# Mutations in an antibody Fv modelled against YmgB/AriR

A protein surface that mixes exposed hydrocarbon with charges of both signs poses a chemical problem: a partner must cover the nonpolar groups without stranding the charged ones away from water. The biofilm development protein YmgB/AriR, from an unclassified Enterobacter, presents such a site, formed by helices and an acidic tail. All structures and binding effects described here, however plausible, come from computation and have not been measured.

Target sequence: MENNAALPSHSYQNHLYALEAEKQIISDITRELRKIKSFVTNKDIILALIHCIEQEKDALRNDIYRRALEQVVQRTPDDI

Starting antibody Fv: VH: QVQLVESGPEMRKPGESLKISCKTSGYSFNLDWIAWVRQLPGKGLQWMGIIHPGDGETRYHPSVQGHVTMSTDSSLTTAYLQWSSLKASDTGIYYCARALQISPSYFIFGSWGQGTLVTVSS VL: DIQLTQSPDSLAVSLGERATINCKSSQSLYNSQFDDNDLAWYQHKSGQPPKLLFFWVSHRASGVSDRFSGSGSGTDFTLTIDNLQAEDVALYYCQHTYTLPTNFGQGTKLEIK

A model of the two together, with the target as the first chain:
Amino acid sequence: MENNAALPSHSYQNHLYALEAEKQIISDITRELRKIKSFVTNKDIILALIHCIEQEKDALRNDIYRRALEQVVQRTPDDI
Amino acid sequence: QVQLVESGPEMRKPGESLKISCKTSGYSFNLDWIAWVRQLPGKGLQWMGIIHPGDGETRYHPSVQGHVTMSTDSSLTTAYLQWSSLKASDTGIYYCARALQISPSYFIFGSWGQGTLVTVSS
Amino acid sequence: DIQLTQSPDSLAVSLGERATINCKSSQSLYNSQFDDNDLAWYQHKSGQPPKLLFFWVSHRASGVSDRFSGSGSGTDFTLTIDNLQAEDVALYYCQHTYTLPTNFGQGTKLEIK
């Protein structure tokens, strides 16, 4: 995990590690995207997650998508 | 459903204090930034600042730094915008918005409050 | 500090025609990390909160009509509204969050001719 000086590295955000549900959602999205794209980027996954967040009315599932988005946004630079 | 509900219209005189609120629901309050955006009479939208409820980090537009204070109360899932001393030039409509971070440097404001009219006149 | 200049300031277009709104940035908004530009468009109708239309230039937000499209790169961006409808009467703003402070353009008022 890479720490940024601007992030509270000992904080709330570090304790929100990827849960198994968030990892599974990212995997499922990647698999669905592979059906129509030969190469899936982090941007592709982010776009799909934004759509899920916009559409999901259940607060618990919305939070899972949101946490998955944070995970993808905060990991390594842009190319998968 | 994500909702942001702002407090009602306010009338004040110059020099008075004011605190307006933005009550959120439908998502985990501490996960996303809240942005404040105003529209002054005859002007466009102006970003005022952004606050992260989870850790209290704030960033203000230089034009309002020192003039306004943003804060949150996580137990009430509510963001606040506060003046200690209003000016007539503060008259305008004030919006809160959920700021979704979609890249390390990029935020989108996808869900907005209905706006609070603040009128400051002698 | 990045400035956004919209043109025109106001625009009157007949129903069913095409409206075109331009946004020019004082510097490039291109982000090589995501191979896109950090430029969004918002619609602000009288008596309603602003509504996100596009982010990353051309990526449509939920609930935005296919009559709208966003394009451009670098410093020059365009919002296009085809087959203009009465409900499209609004102020339109471009916005960047490439750096803080984020800024909106001055806005473009769209009216029915």
């Amino acid at each position: 995990m890479e720490n940024n000086a601007a992030l509270p590295s000992h904080s709330y955000q570090n304790h929100l590690y990827a849960l198994e549900a968030e990892k599974q959602i990212i995997s499922d999205i990647t698999r669905e995207l592979r059906k129509i794209k030969s190469f899936v980027t982090n941007k592709d996954i982010i776009l799909a997650l934004i759509h899920c967040i916009e559409q999901e009315k259940d607060a618990l599932r919305n939070d899972i998508y949101r946490r998955a988005l944070e995970q993808v946004v905060q990991r390594t630079p842009d190319d998968i | 459903q994500v909702q942001l509900v702002e407090s009602g219209p306010e009338m004040r005189k110059p020099g008075e204090s004011l605190k307006i609120s933005c009550k959120t629901s439908g998502y985990s309050f501490n996960l996303d930034w809240i942005a404040w955006v105003r529209q002054l009479p005859g002007k466009g939208l102006q970003w005022m600042g952004i606050i992260h409820p989870g850790d209290g980090e704030t960033r203000y537009h230089p034009s309002v730094q020192g003039h306004v204070t943003m804060s949150t109360d996580s137990s009430l899932t509510t963001a606040y915008l506060q003046w200690s001393s209003l000016k007539a030039s503060d008259t305008g409509i004030y919006y809160c918005a959920r700021a979704l971070q979609i890249s390390p440097s990029y935020f989108i404001f996808g869900s907005w409050g209905q706006g609070t009219l603040v009128t400051v006149s002698s | 500090d990045i400035q956004l200049t919209q043109s025109p300031d106001s625009l009157a277009v007949s129903l069913g025609e095409r409206a075109t709104i331009n946004c020019k940035s004082s510097q490039s908004l291109y982000n090589s990390q995501f191979d896109d530009n950090d430029l969004a468009w918002y619609q602000h109708k009288s008596g309603q909160p602003p509504k996100l239309l596009f982010f990353w230039v051309s990526h449509r937000a939920s609930g935005v009509s296919d009559r709208f499209s966003g394009s451009g790169s670098g410093t020059d961006f365009t919002l296009t509204i085809d087959n203009l409808q009465a409900e499209d009467v609004a102020l339109y703003y471009c916005q960047h969050t490439y750096t803080l402070p984020t800024n909106f353009g001055q806005g473009t008022k769209l009216e029915i001719k």

Numbering runs sequentially along each chain rather than by an antibody convention. Residues labelled heavy or light belong to the binder.

In the starting model, light Phe55, light Trp56 and heavy Ile102 cover a patch formed by target Ile46, Leu47 and Ile50. Heavy CDR-H1 faces target Asp63, Arg66 and Arg67, while light CDR-L1 reaches target Lys43 and the tail. Each variant is made from and compared with the template, the best design so far, and its mutations are carried forward only if it improves on that design.

## Heavy Leu31Asp

Within the binder, heavy Leu31Asp leaves predicted affinity about the same. This CDR-H1 leucine rests against target Arg66 and Arg67, with a backbone hydrogen bond to Arg66. Aspartate keeps the Arg66 packing and forms a salt bridge with Arg67, but loses that hydrogen bond and sits near the like charge of target Asp63. Gains and losses plausibly cancel.

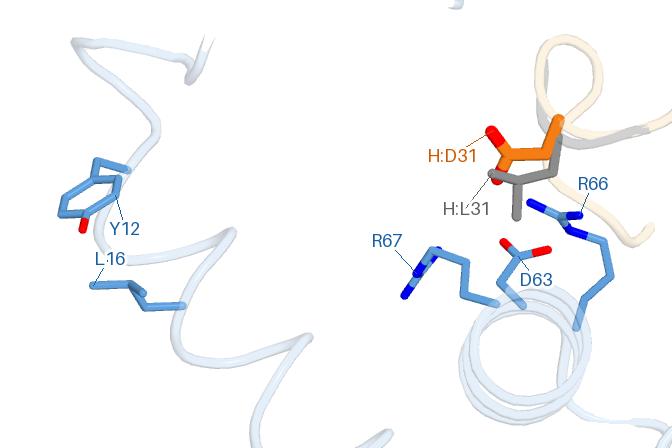
Heavy Leu31Asp near target Asp63, Arg66 and Arg67, with the old side chain gray, the new one orange and target residues blue. Each close-up shows one of several predicted models, with close polar atoms joined by dashes; the text follows the consensus of the predictions, so the two can differ.

## Light Gln33Phe

If we introduce light Gln33Phe, we expect much looser binding. The CDR-L1 glutamine lies against target Pro77 and Asp78, whereas the variant cannot be placed on the target with confidence. No new contacts are therefore available to explain the loss.

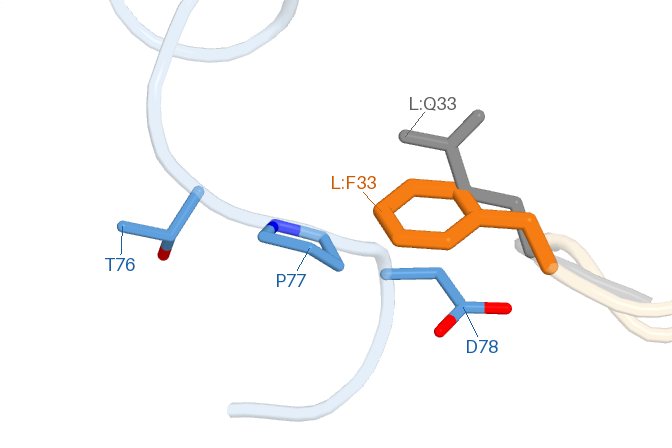
Light Gln33Phe laid onto the template's pose, beside target Thr76, Pro77 and Asp78.

## Heavy Ile102Phe/light Phe55Tyr

Carrying heavy Ile102Phe/light Phe55Tyr, the binder is predicted to bind far worse than the template. Heavy Ile102, in CDR-H3, meets target Ile50, and light Phe55, a framework residue, covers target Leu47 and Ile50. The variant yields no reliable model of the complex. A larger ring or an added hydroxyl might disturb this nonpolar patch, but the effects cannot be separated.

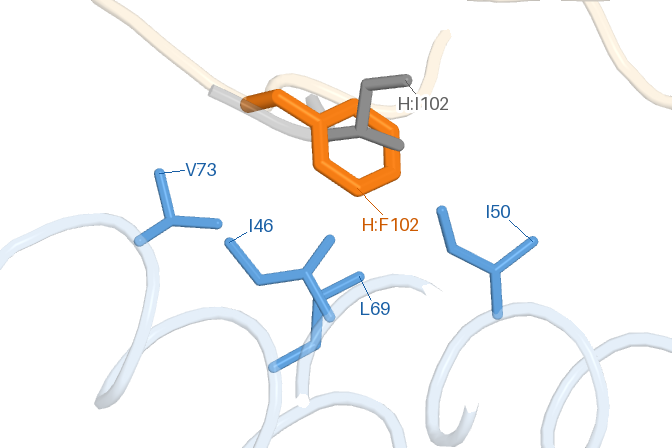
Heavy Ile102Phe laid onto the template's pose, among target Ile46, Ile50, Leu69 and Val73.

## Heavy Pro104Gln

Heavy Pro104Gln is computed to be affinity-enhancing. The CDR-H3 proline only leans on target Val73, whereas glutamine hydrogen-bonds to the backbone of target Val73 and Gln74. Carbonyls at the end of a helix lack their usual partners, so an amide donor probably suits this spot. Heavy Ser105 also gains hydrogen bonds to target Asp78, although heavy Gln1 loses its backbone bond to target Lys57. This variant becomes the template.

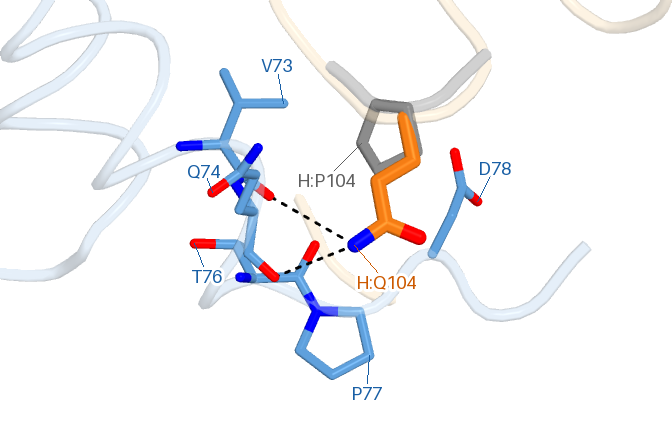
Heavy Pro104Gln beside target Val73, Gln74, Thr76, Pro77 and Asp78.

## Heavy Leu100Phe/light Tyr98Leu

In the presence of heavy Leu100Phe/light Tyr98Leu, modelled binding appears greatly diminished. Heavy Leu100, in CDR-H3, fits among target Ile53, Arg66 and Leu69, but phenylalanine retains only Ile53. In CDR-L3, leucine loses the tyrosine's contact with target Ile80. The binder shifts and gives up backbone hydrogen bonds to target Asp63 and Asp79. Either mutation, or both, could be responsible.

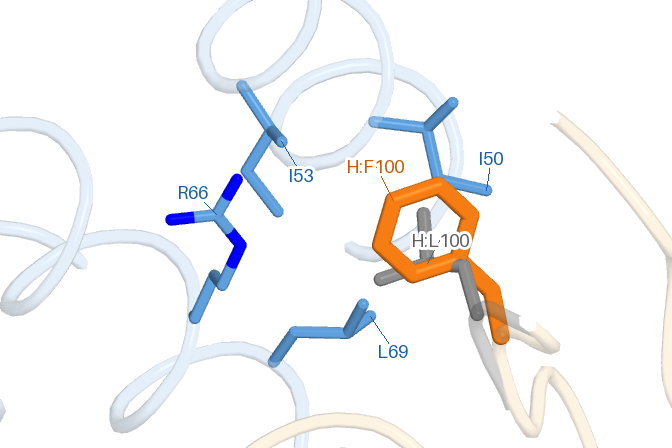
Heavy Leu100Phe among target Ile50, Ile53, Arg66 and Leu69.

## Light Ala61Arg

The light Ala61Arg mutation does little to alter predicted affinity. Alanine in CDR-L2 only grazes target Glu54, while arginine lies against it and forms a salt bridge. At the edge of the interface, such a pair may merely repay the cost of displacing water and ordering a long side chain.

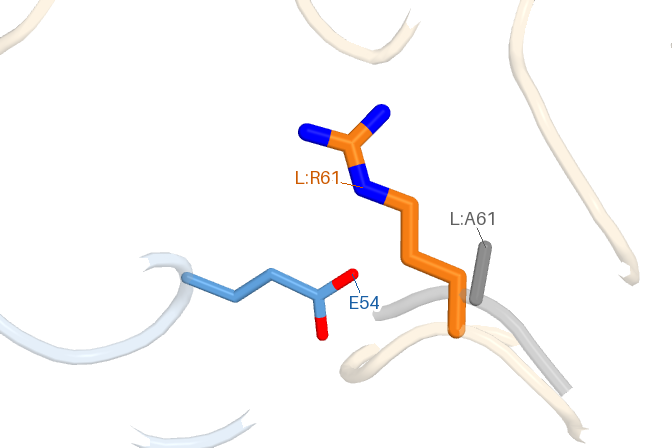
Light Ala61Arg beside target Glu54.

## Light Gln33Arg

With light Gln33Arg, we expect binding to hold steady. In this template, the glutamine touches target Thr76 and bonds through its backbone to target Asp79. Arginine keeps both, and adds a salt bridge to target Asp78 and hydrogen bonds to the backbone of target Val73 and Thr76. However, heavy Ser105 loses its bonds to Asp78 and light Tyr98 leaves target Ile80, suggesting that the tail simply exchanges partners.

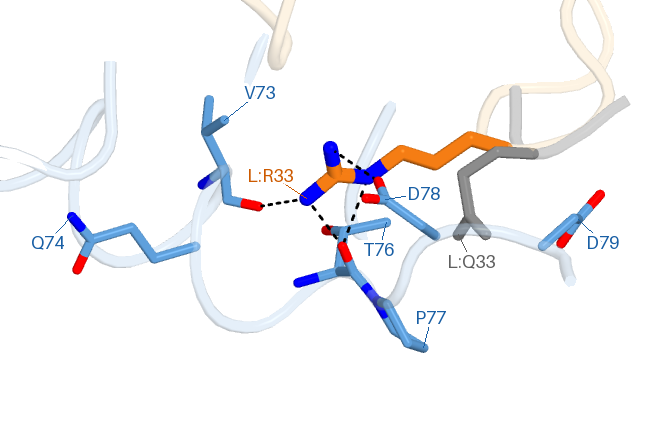
Light Gln33Arg with the old binder laid onto the new pose, beside target Val73, Gln74 and Thr76 through Asp79.

## Heavy Ser105Gly

Carrying heavy Ser105Gly, the binder is predicted to bind much like the template. The CDR-H3 serine bonds to target Asp78 through both hydroxyl and backbone, and touches target Ile80. Glycine keeps only the backbone bond, so the side chain seems dispensable.

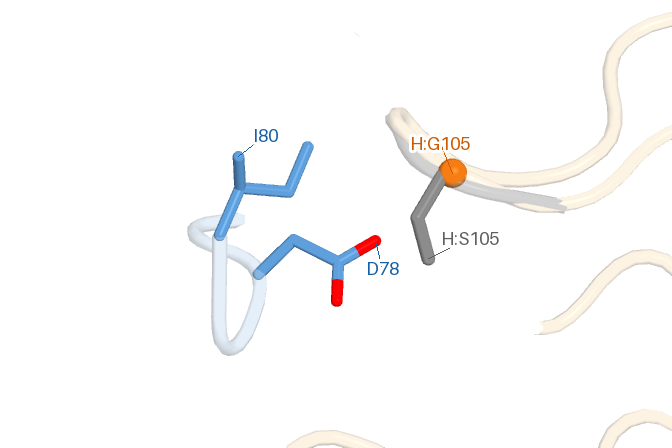
Heavy Ser105Gly near target Asp78 and Ile80.

## Heavy Tyr27Arg/Ser28Ile

Heavy Tyr27Arg/Ser28Ile is roughly affinity-neutral in the model. In CDR-H1, the tyrosine scarcely reaches target Asp63, while the serine hydrogen-bonds to it. Isoleucine loses those bonds, and the new arginine approaches the like charge of target Arg67. The loop appears to compensate: heavy Phe29 takes over from heavy Leu31 against target Asp63 and Arg66, and heavy Asn30 bonds to target Glu70.

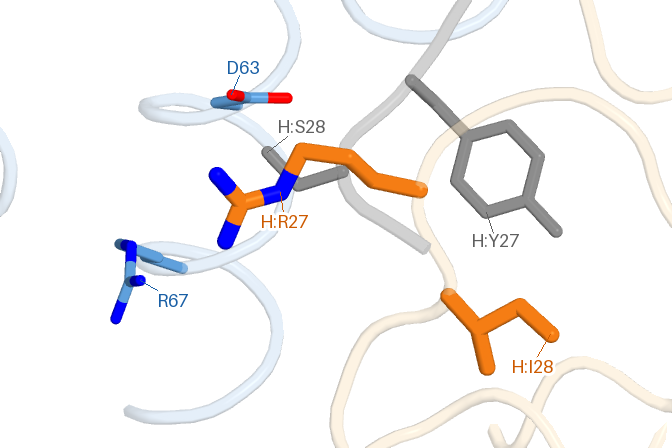
Heavy Tyr27Arg/Ser28Ile near target Asp63 and Arg67.

## Heavy Leu31Gln/Gln104Glu

In the presence of heavy Leu31Gln/Gln104Glu, predicted binding falls sharply. Heavy Gln31 gains a hydrogen bond to target Asp63 and stays against target Arg67, but leaves target Arg66. Heavy Glu104 loses the bonds to the backbone of target Val73 and Gln74, and heavy Ser105 releases target Asp78. Glutamate is the likelier cause, since a carboxylate cannot donate to carbonyls and position 31 has already tolerated aspartate, but this variant does not isolate it.

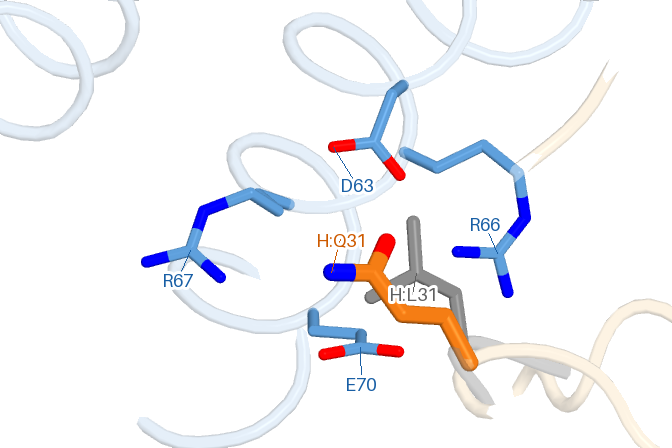
Heavy Leu31Gln among target Asp63, Arg66, Arg67 and Glu70.

## Light Asp35Ala

The light Asp35Ala mutation leaves computed affinity essentially unchanged. Both side chains make only glancing contact with target Lys43 from CDR-L1. The lysine's salt bridge comes from neighbouring light Asp36, which probably explains why this charge can be spared.

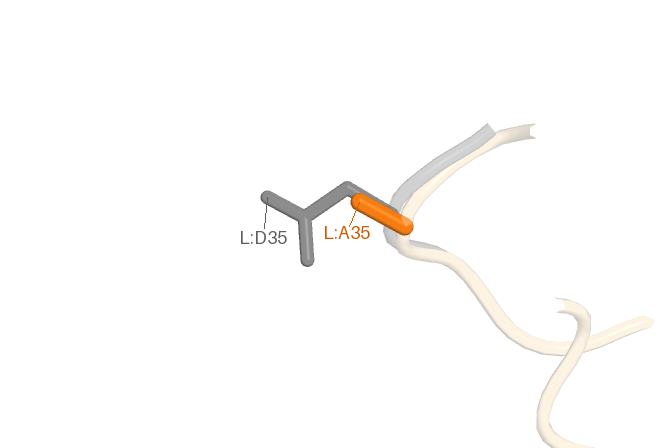
Light Asp35Ala, with no target residue close enough to be drawn.

## Light Phe55Gly

If we introduce light Phe55Gly, the prediction is much looser binding. Glycine removes the ring that covers target Leu47 and Ile50, and no dependable bound arrangement emerges. This single mutation suggests that the ring matters, whether by burying the patch or by supporting nearby binder loops.

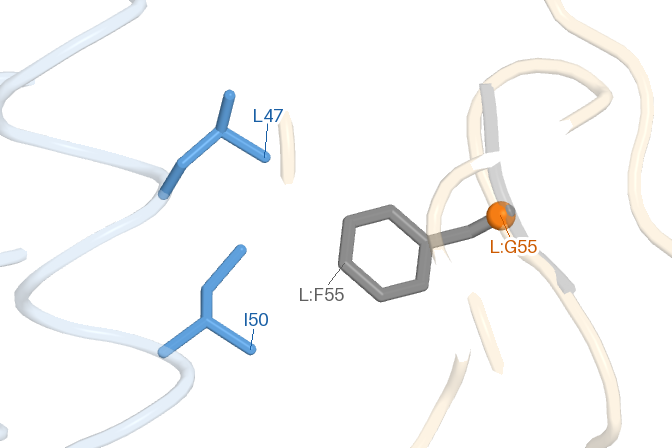
Light Phe55Gly laid onto the template's pose, beside target Leu47 and Ile50.

## Light Tyr98Trp

Carrying light Tyr98Trp, the binder is expected to bind worse than the template. Tryptophan keeps the tyrosine's contact with target Ile80 and extends to target Asp79. The contacts do not explain the decline, and they show that touching more of the target need not help.

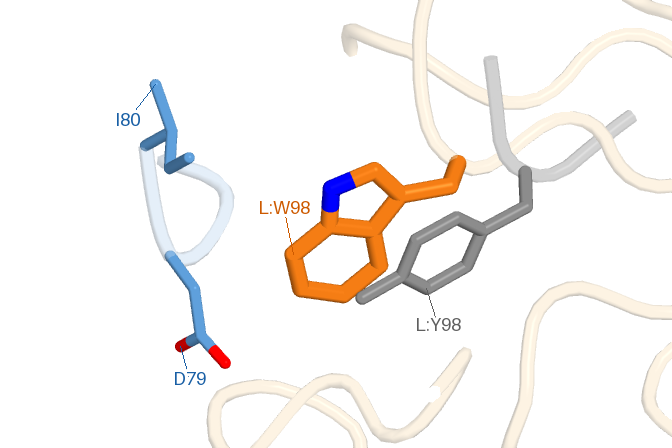
Light Tyr98Trp beside target Asp79 and Ile80.

## Heavy Gly54Arg

Heavy Gly54Arg is predicted to be affinity-enhancing. The CDR-H2 glycine has no stable contact with the target, whereas arginine reaches target Glu70 and forms a salt bridge. Engaging this previously unpaired carboxylate apparently outweighs the loss of contacts from heavy Leu31 to target Asp63 and from light Gln33 to target Asp79. This variant becomes the template.

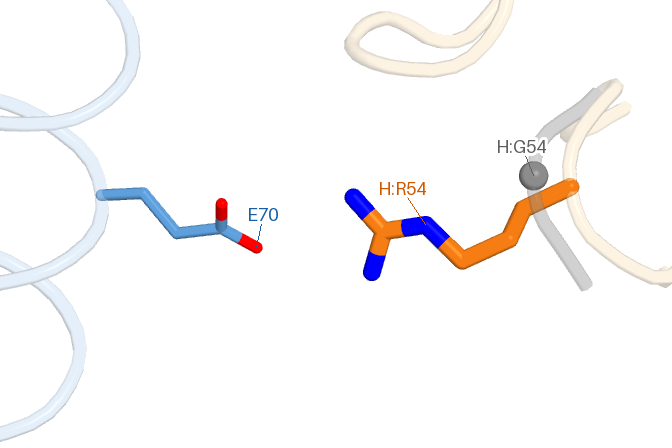
Heavy Gly54Arg beside target Glu70.

## Heavy Asp32Trp/Ser103Thr

In the presence of heavy Asp32Trp/Ser103Thr, modelled binding appears enhanced. In CDR-H1, tryptophan gives up the aspartate's salt bridge with target Arg66, but still lies against that arginine and also reaches target Ile53. In CDR-H3, threonine loses the serine's hydrogen bond to target Asp78. Meanwhile, heavy Gln101 settles against target Val73, heavy Gln104 adds a bond to the backbone of target Thr76, and heavy Arg98 no longer sits close to Arg66.

Added nonpolar burial and reduced repulsion could explain the gain, although neither mutation can be credited alone. Both are carried into the new template.

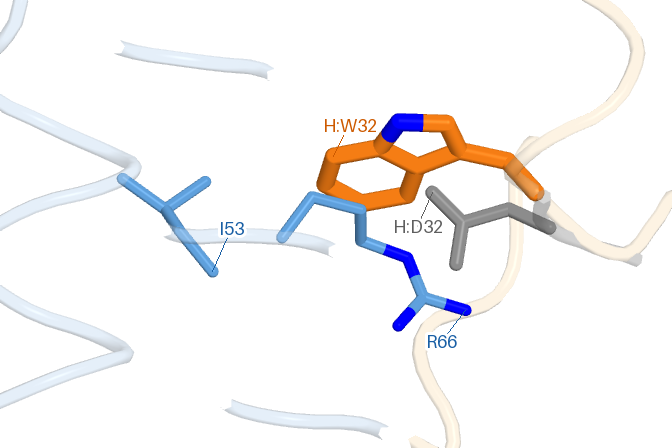
Heavy Asp32Trp beside target Ile53 and Arg66.

## Light Gln33Phe on the updated template

Introduced now, light Gln33Phe leaves predicted binding about the same. Glutamine touches target Thr76, Pro77 and Asp79, with a backbone bond to Asp79. Phenylalanine loses that bond and lies along target Pro77, Asp78 and Asp79. The same mutation was very damaging in the starting model, so its effect depends on the background, perhaps because the heavy chain now anchors the complex more firmly.

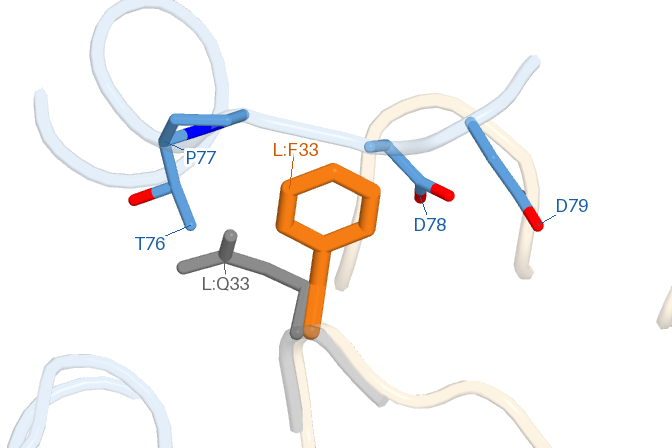
Light Gln33Phe beside target Thr76, Pro77, Asp78 and Asp79.

## Heavy Ser105Arg

Carrying heavy Ser105Arg, the binder is predicted to bind about as well as the template. Arginine replaces the serine's hydrogen bonds to target Asp78 with a salt bridge and touches target Ile80, while light Gln33 loses its backbone bond to target Asp79. Together with the glycine variant, this suggests that side-chain identity matters little here.

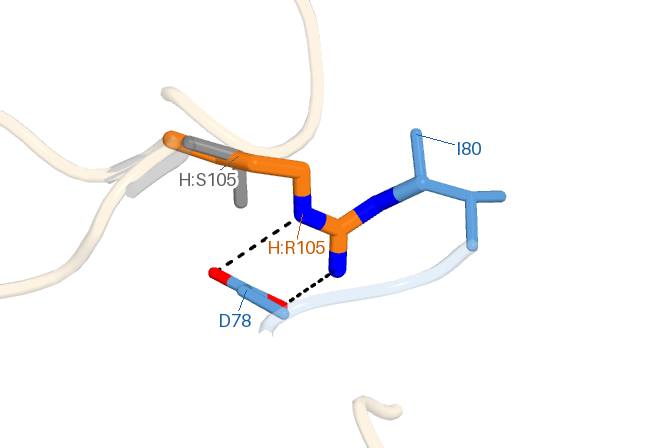
Heavy Ser105Arg beside target Asp78 and Ile80.

## The resulting design

The best design combines heavy Asp32Trp/Gly54Arg/Ser103Thr/Pro104Gln with an unchanged light chain. It is predicted to bind far better than the starting Fv, and its interface is modelled with confidence.

Final sequence: VH: QVQLVESGPEMRKPGESLKISCKTSGYSFNLWWIAWVRQLPGKGLQWMGIIHPRDGETRYHPSVQGHVTMSTDSSLTTAYLQWSSLKASDTGIYYCARALQITQSYFIFGSWGQGTLVTVSS VL: DIQLTQSPDSLAVSLGERATINCKSSQSLYNSQFDDNDLAWYQHKSGQPPKLLFFWVSHRASGVSDRFSGSGSGTDFTLTIDNLQAEDVALYYCQHTYTLPTNFGQGTKLEIK

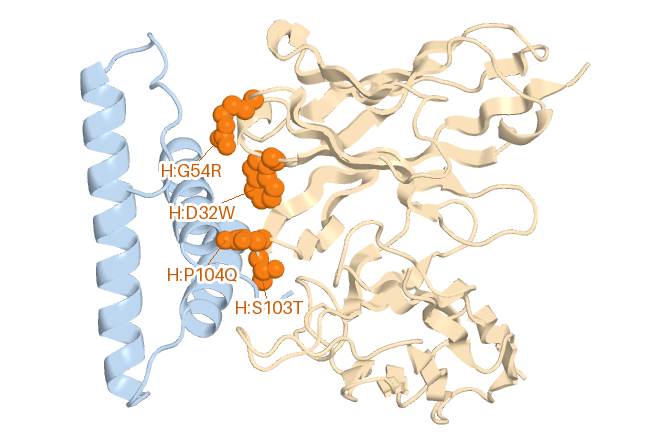
The whole final complex, with the target pale blue, the binder pale orange and side chains that differ from the start as orange spheres.

## What the predictions favor at this site

The predictions favor close nonpolar cover over target Ile46, Leu47, Ile50, Ile53 and Leu69. Phenylalanine at light 55 has the most direct support, accompanied by light Trp56 and the aliphatic heavy Leu100 and Ile102. Around this core, they favor an amide donor at heavy 104 for the backbone near target Val73, arginine at heavy 54 for target Glu70, and tryptophan at heavy 32, tested only with heavy Thr103, against target Ile53 and Arg66. Light Asp36 pairs with target Lys43 in both the starting and final models but remains untested.

The predictions argue against removing the ring at light 55 or enlarging light Tyr98 to tryptophan. On the weaker evidence of paired mutations, they also discourage phenylalanine at heavy 100 or 102 and a carboxylate at heavy 104. Light 33 tolerates phenylalanine only in some backgrounds. Extra salt bridges to target Glu54, Arg67 or Asp78 bring no clear predicted gain, so charge complementarity alone is a poor guide at this site.